# A nanobody against a bacterial Ig-like domain

The surface this nanobody covers is an exposed β-strand that ends in a run of acidic residues, together with the neighbouring N-terminus and some nonpolar side chains beside it. It belongs to a bacterial Ig-like domain-containing protein from Rhodobacterales. Every structure and outcome here comes from a structure prediction model, and no binding has been measured.

Target sequence: MTLKIKQGETLSWSVEDDSGDISGTVIEAALLGNGFYQTLVITPIDLTVGTYEISATDTSGFPTGSLSCDIRYTAGGIVVATDTFYVEVLKGVTRT

Starting nanobody: EVQLVESGGGLVQAGGSLRLSCVASGITVSGREMAWYRQPPGNERDWVATITPRRTLYADSVKGRFTVSRDNAKNTLYLQMNSLEPEDTATYYCWDKEYDIWGQGTLVTVSS

Computed backbone of the complex, before any changes:
């Protein structure tokens, strides 16, 4: 899976976890690559049915190219992560 | 030979619903990472949704309106599209991660 943005666009997507109620779980996500590391914002939609949004509102300082991403869950002292997926950052044409 | 064949596209009024199908052969759809992408006319292919064994992920533009599911008995992946908007007009493609293969696409046109 690869998501694409241009520098400065809002990055966001939603997730449905098949586990159901994840309200007791700490959810974290980050981008890594090209000398860059940035944590992402986790916004609950309804954690009792496993839904939330992942976002970054200011991507203007993101390097171009492919950044690696995963989602990390911590519950009861146990940490698991998703497989790695990618965010491709493209250079924008319109600037302010 | 692994093959994906999309169907169910067509012309629909804004606010309408449509269900796309992706029939697989040479693989079973059960437990696989698969995705839907779309290519609006004159634009690049954009990610729509991904289904994994434990999670389904949706682009922000379709969340709450589109649902991905599988029917293992028919070896088919579905995309249920509700509350369609003219901006959803595109050719929709099914994709399998392991084999990196695409179907031929099915055209969805949403009129205002």
């Amino acid at each position: 899976m690869t998501l694409k943005i241009k520098q400065g666009e809002t990055l966001s997507w939603s997730v449905e976890d098949d586990s159901g109620d994840i309200s007791g779980t700490v959810i974290e996500a980050a981008l890594l690559g090209n000398g860059f590391y940035q944590t992402l914002v986790i916004t609950p939609i309804d954690l009792t049915v496993g839904t939330y949004e992942i976002s970054a509102t200011d991507t203007s300082g993101f390097p171009t190219g492919s950044l690696s991403c995963d989602i990390r869950y911590t519950a009861g002292g146990i940490v698991v992560a998703t497989d790695t997926f990618y965010v491709e950052v493209l250079k924008g044409v319109t600037r302010t | 030979e692994v093959q994906l064949v999309e169907s169910g596209g067509g012309l629909v009024q804004a606010g309408g619903s449509l269900r796309l199908s992706c029939v697989a052969s040479g693989i079973t759809v059960s437990g696989r990472e698969m995705a839907w992408y779309r290519q609006p006319p004159g634009n690049e292919r954009d990610w729509v949704a991904t289904i994994t064994p434990r999670r389904t992920l949706y682009a922000d533009s379709v969340k709450g309106r589109f649902t991905v599911s599988r029917d293992n008995a028919k070896n088919t992946l579905y995309l249920q599209m509700n509350s369609l908007e003219p901006e959803d007009t595109a050719t929709y493609y099914c994709w399998d991660k392991e084999y990196d293969i695409w179907g031929q696409g099915t055209l969805v046109t949403v009129s205002s």

Residues are numbered sequentially along each chain, not by an antibody scheme, and all mutations are in the binder. At the start, binder R54, T56 and Y58 in CDR2 form backbone hydrogen bonds with target D18, E16 and S14. Binder W47 rests against target M1, L3 and W13, while binder E44 and K63 form salt bridges with target K4 and E53. Each design is built from the best design so far and compared with it.

## CDR2 and the acidic strand

The first design, R54→T with R55→Y, underperforms the start in silico by a wide margin. The model cannot place it reliably. Binder R55 had lain against target V15, formed a salt bridge with D17 and hydrogen-bonded to Y73. Tyrosine cannot supply that charge, a plausible cause, though the threonine may contribute.

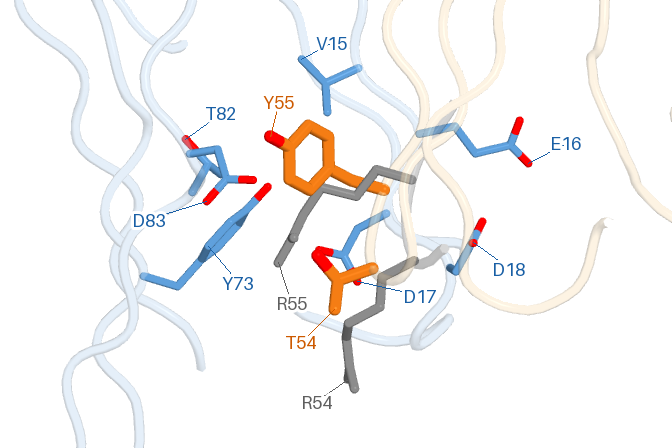
R54→T and R55→Y near target V15, D17, D18 and Y73, with old side chains gray, new ones orange and target residues blue. Here and below, any dashes link polar atoms that lie close in one sampled model; the text follows the consensus of the predictions, so the two can differ.

R54→K with K97→D comes out level with the start. Lysine keeps the positive charge and the backbone bond to target D18. Binder position 97, in CDR3, only grazes the target in either form, which may explain why reversing its charge is tolerated.

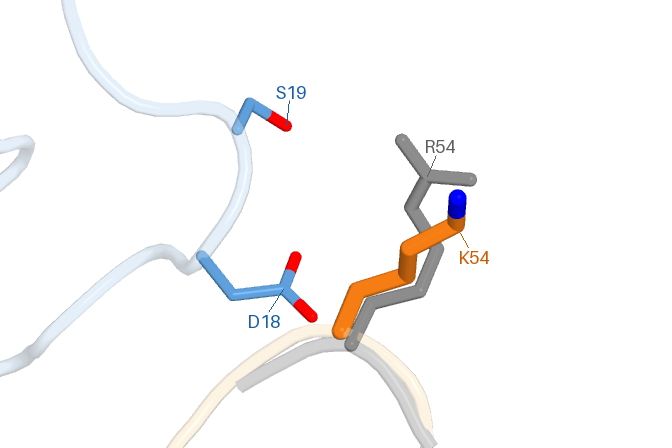
R54→K beside target D18 and S19.

With T56→Y and Y58→H, the design underperforms badly in silico. Both positions had paired with the target strand, and binder Y58 also leaned on target E16. No dependable complex emerges, so neither mutation can be singled out.

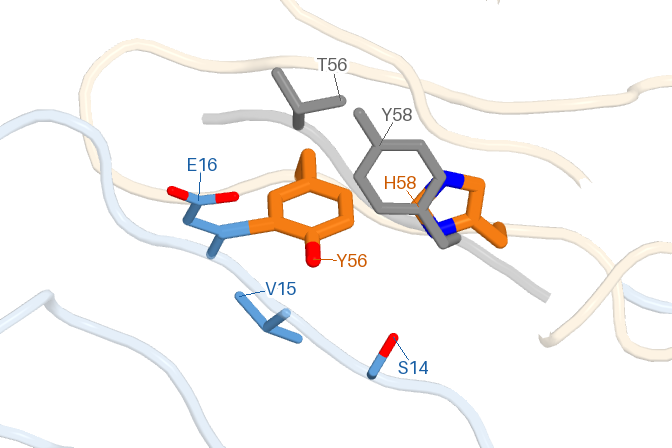
T56→Y and Y58→H along target S14, V15 and E16.

P53→A with T56→K greatly outperforms the start in silico. Binder K56 keeps the backbone bond to target E16 and now lies against that residue too, bringing positive charge to an acidic stretch. Alanine, like proline, only brushes target D18, but may let the loop settle differently. Either could be responsible, and both are carried forward in the best design so far.

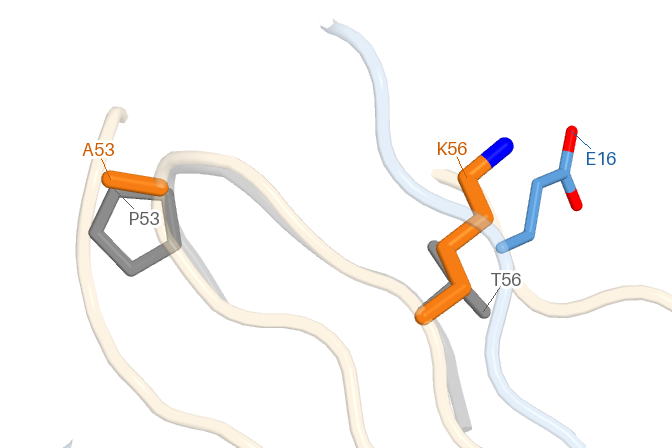
P53→A and T56→K near target E16.

## The nonpolar patch and its surroundings

Adding L57→W and K97→I gives a design that underperforms in silico. Binder L57 sits against target M1, W13 and V15, and tryptophan extends this to I71 and F85. Binder E33 also gains a hydrogen bond to the target M1 backbone, while isoleucine gives up the salt bridge that K97 now makes with target D83. The extra contacts bring no net benefit, perhaps because tryptophan is too bulky.

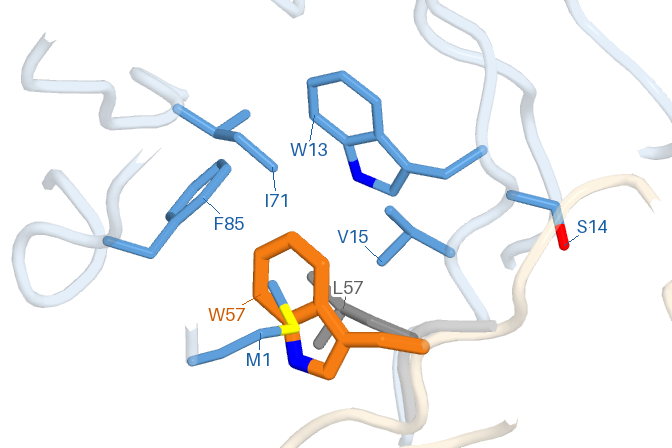
L57→W among target M1, W13, V15, I71 and F85.

K56→R with Y58→I leaves the prediction about where it was. Arginine adds salt bridges to target E16 and D18, and isoleucine preserves the backbone bond to target S14, but binder L57 loses touch with target V15. Gains and losses may cancel, and neither mutation is kept.

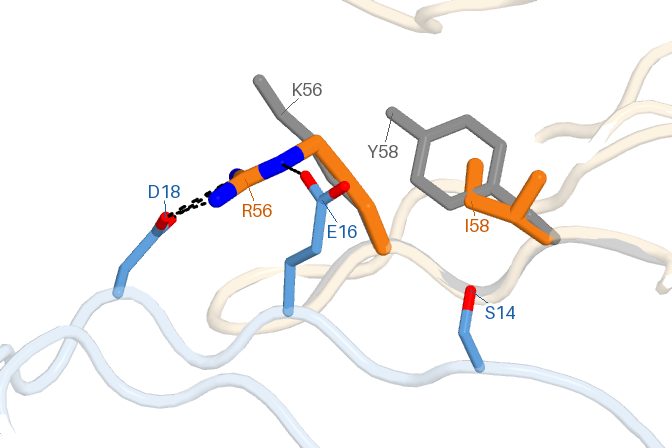
K56→R and Y58→I beside target S14, E16 and D18.

R54→K with K97→N also matches the best design so far. The backbone bond to target D18 survives, while the salt bridge from binder 97 to target D83 disappears. That bridge therefore seems dispensable.

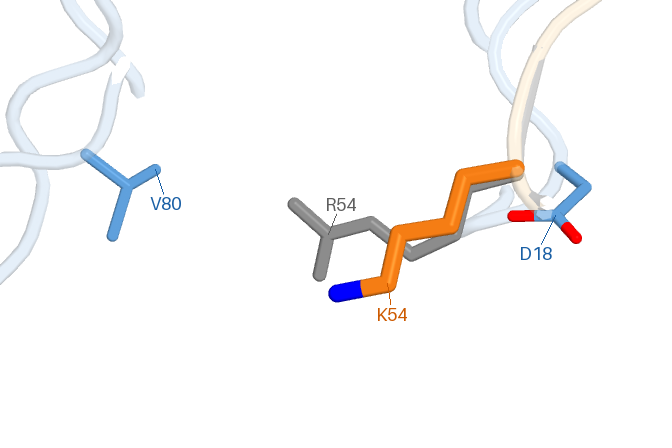
R54→K near target D18 and V80.

A design carrying L57→R and Y58→T underperforms severely in silico. The model finds no trustworthy arrangement for it. Arginine would put a charge where leucine met target M1, W13 and V15, which is probably costly, although threonine at 58 may share the blame.

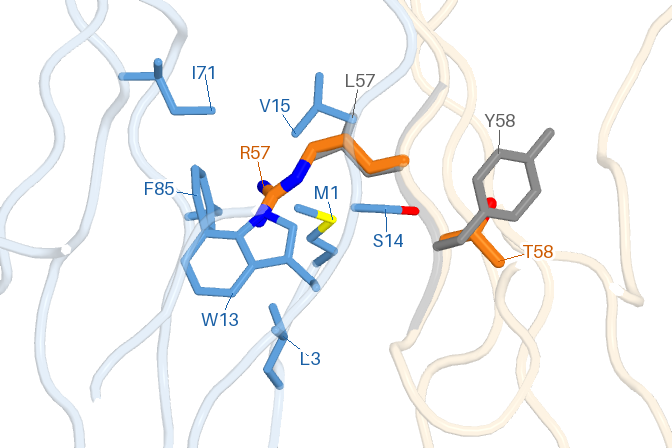
L57→R and Y58→T, laid onto the earlier design's pose, near target M1, W13, S14 and V15.

R54→L with K97→N likewise underperforms heavily in silico. Its placement is uncertain, but the comparison is informative: it differs from the R54→K, K97→N design only at position 54. Although the bond to target D18 uses the backbone, the side chain evidently matters, perhaps because a positive charge suits these acidic surroundings.

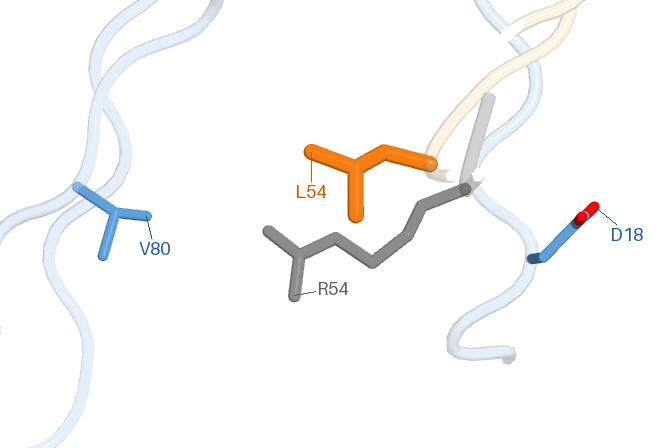
R54→L, laid onto the earlier design's pose, near target D18 and V80.

Combining E33→V and A53→K produces a large underperformance in silico. Removing binder E33 from beside the like-charged target D83 looks sensible, as does placing lysine near target D18. Yet no reliable complex forms in the model, and the earlier contacts do not explain why.

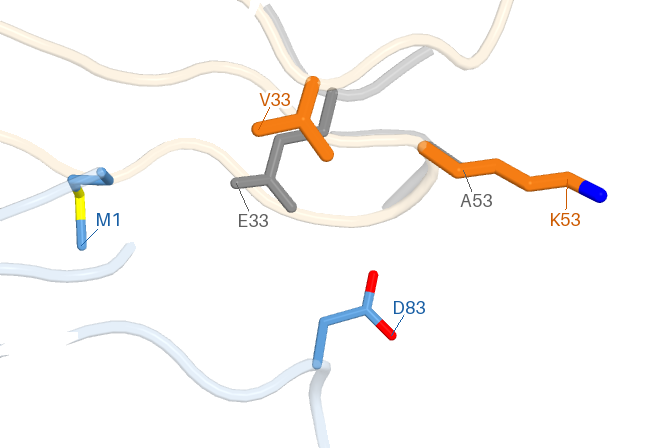
E33→V and A53→K, with target M1 and D83.

The T50→S, L57→E design falls far short of the best design so far in silico. Serine largely loses threonine's contact with target M1. Glutamate hydrogen-bonds to target W13 but brings charge into the nonpolar patch. Binder R55 now touches target T82 and loses its bonds to D17 and Y73, suggesting that the disturbance spreads along the loop.

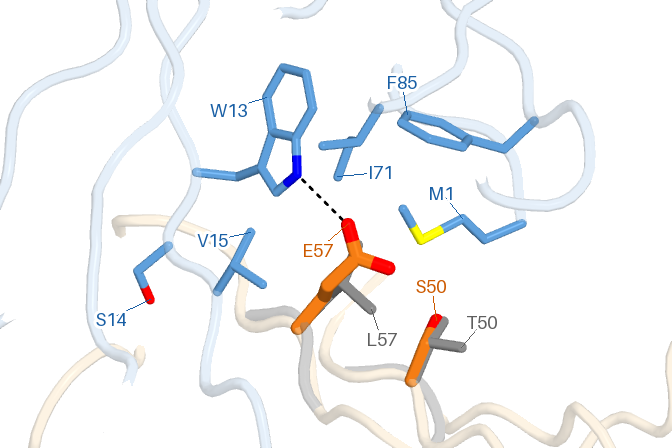
T50→S and L57→E near target M1, W13, V15 and I71.

R54→K with L57→F outperforms the best design so far in silico, and both mutations are carried forward. Phenylalanine keeps target M1 and V15 and trades W13 for I71. Binder E33 gains a hydrogen bond to the target M1 backbone, and binder R55 reaches target T82. Lysine at 54 retains its backbone bond and has appeared in two neutral designs, so the ring's fit is the likelier source of the gain.

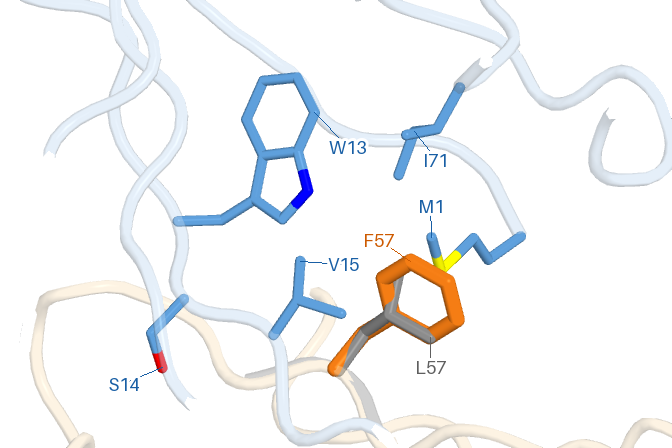
L57→F among target M1, W13, V15 and I71.

## The strand edge and the target's N-terminus

Y58→W with W95→L underperforms sharply in silico. The new tryptophan spreads over target S14, V15 and E16, but binder K63 loses contact with S14. In CDR3, leucine fails to keep the hold that W95 had on target M1. Crowding at the strand and uncovering M1 could both contribute.

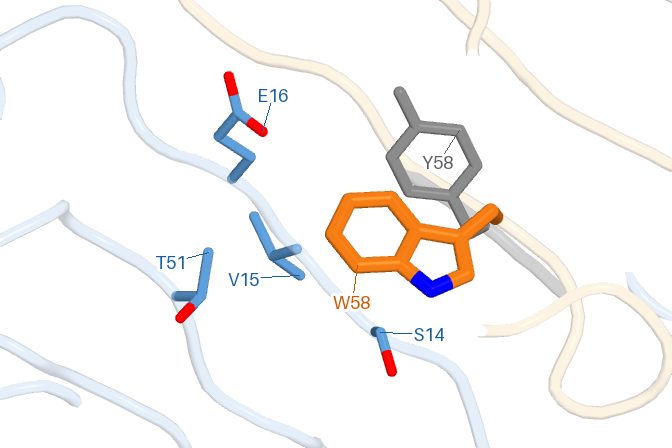
Y58→W beside target S14, V15 and E16.

Next, T50→V with Y58→L underperforms in silico, again by a large margin. Valine still meets target M1, and leucine keeps the backbone bond to target S14. Despite a few new contacts elsewhere, binder E44 loses its salt bridge to target K4, and binder Y37 loses a hydrogen bond to the target T2 backbone. These modest substitutions appear to shift the framework against the N-terminal strand.

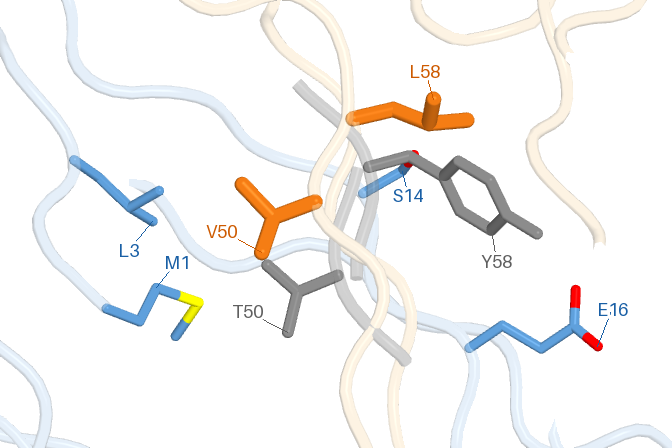
T50→V and Y58→L near target M1, L3, S14 and E16.

The design with K56→G and Y58→F underperforms in silico. Both backbone bonds persist, and phenylalanine touches target E16, but glycine removes lysine's charge and side-chain contact there and may loosen the strand. Binder Y37 and R55 also lose their contacts with target T2 and T82, respectively.

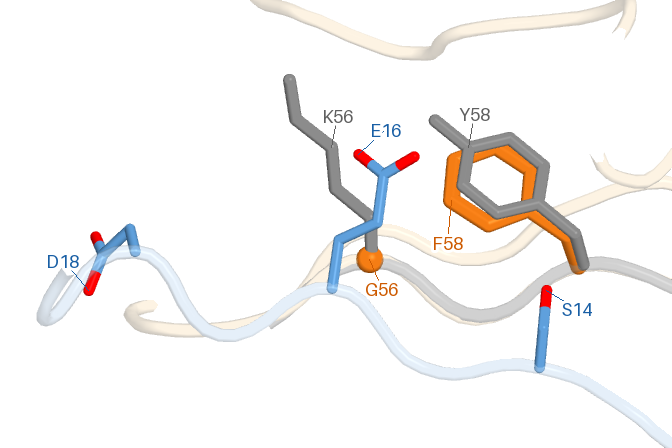
K56→G and Y58→F along target S14, E16 and D18.

Y58→P with K97→S underperforms drastically in silico. The model cannot settle on a complex. Proline lacks a backbone NH and restricts the chain, so it probably disrupts pairing with target S14. Binder K97 only skims target D83 and T84, making serine the less likely cause.

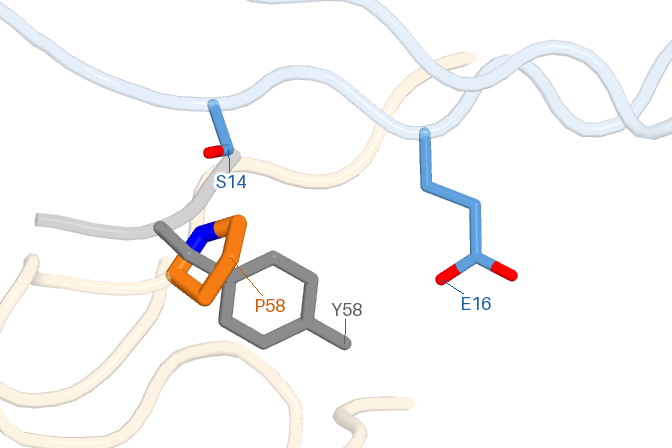
Y58→P beside target S14 and E16.

Pairing F57→W with W95→L yields a design that underperforms in silico. Tryptophan at 57 adds target W13 and F85, and binder D60 gains a hydrogen bond to target S12. However, binder 95 again lets go of target M1, and Y37 loses its bond to target T2. Both designs with W57 fall behind, as do both with L95, so either mutation could be at fault.

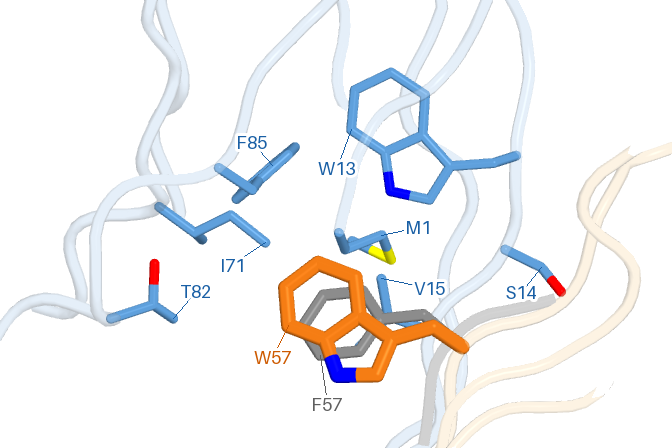
F57→W among target M1, W13, V15, I71 and F85.

K56→T with K97→N underperforms the best design so far in silico. Threonine hydrogen-bonds to target E16 but lacks lysine's charge and broader contact, while asparagine drops the faint contact at 97. Because K97→N was tolerated earlier, the loss probably comes from position 56.

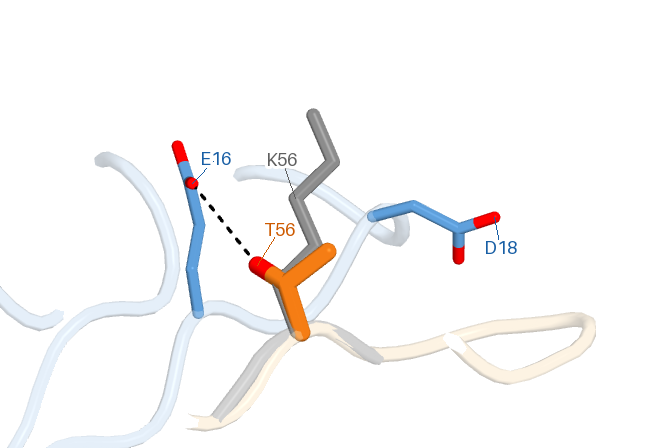
K56→T near target E16 and D18.

## The whole interface

The best design overall carries P53→A, R54→K, T56→K and L57→F. It far outperforms the start in silico, and its interface is predicted with confidence.

Final nanobody: EVQLVESGGGLVQAGGSLRLSCVASGITVSGREMAWYRQPPGNERDWVATITAKRKFYADSVKGRFTVSRDNAKNTLYLQMNSLEPEDTATYYCWDKEYDIWGQGTLVTVSS

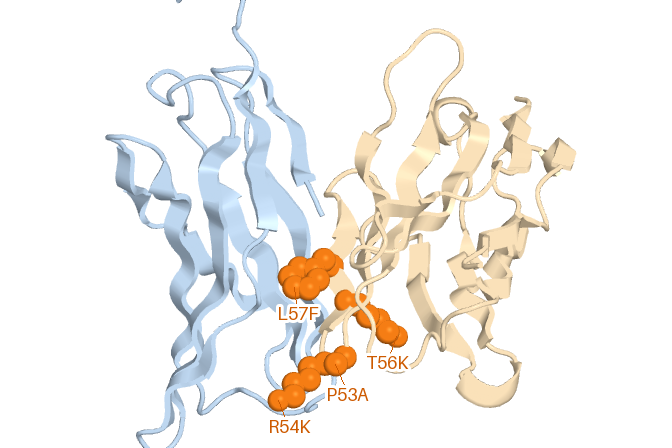
The final complex, with the target pale blue, the binder pale orange and side chains that differ from the start as orange spheres.

The predictions favor a CDR2 that pairs through binder positions 54, 56 and 58 with the backbone of target D18, E16 and S14, and that offers positive charge to this acidic stretch. That means lysine or arginine at 54 and 56, and arginine at 55 to meet target D17 and Y73. Alanine at 53 accompanies the largest gain. Tyrosine remains the safest choice at 58, where only isoleucine appears in a design that holds level.

For the nonpolar patch, they favor phenylalanine at binder 57 against target M1, V15 and I71, with binder W47, T50 and W95 gathered around M1. Binder E33, Y37 and E44 secure the target's N-terminal strand, and K63 pairs with target E53, whereas position 97 seems to matter little.

They disfavor leucine at 54 and, less certainly because mutations come in pairs, charge or tryptophan at 57, proline at 58, uncharged residues at 55 and 56, and replacing E33, T50 or W95. Extra contacts alone are a poor guide on this target, where the favored designs keep the strand pairing and the hold on the N-terminus together.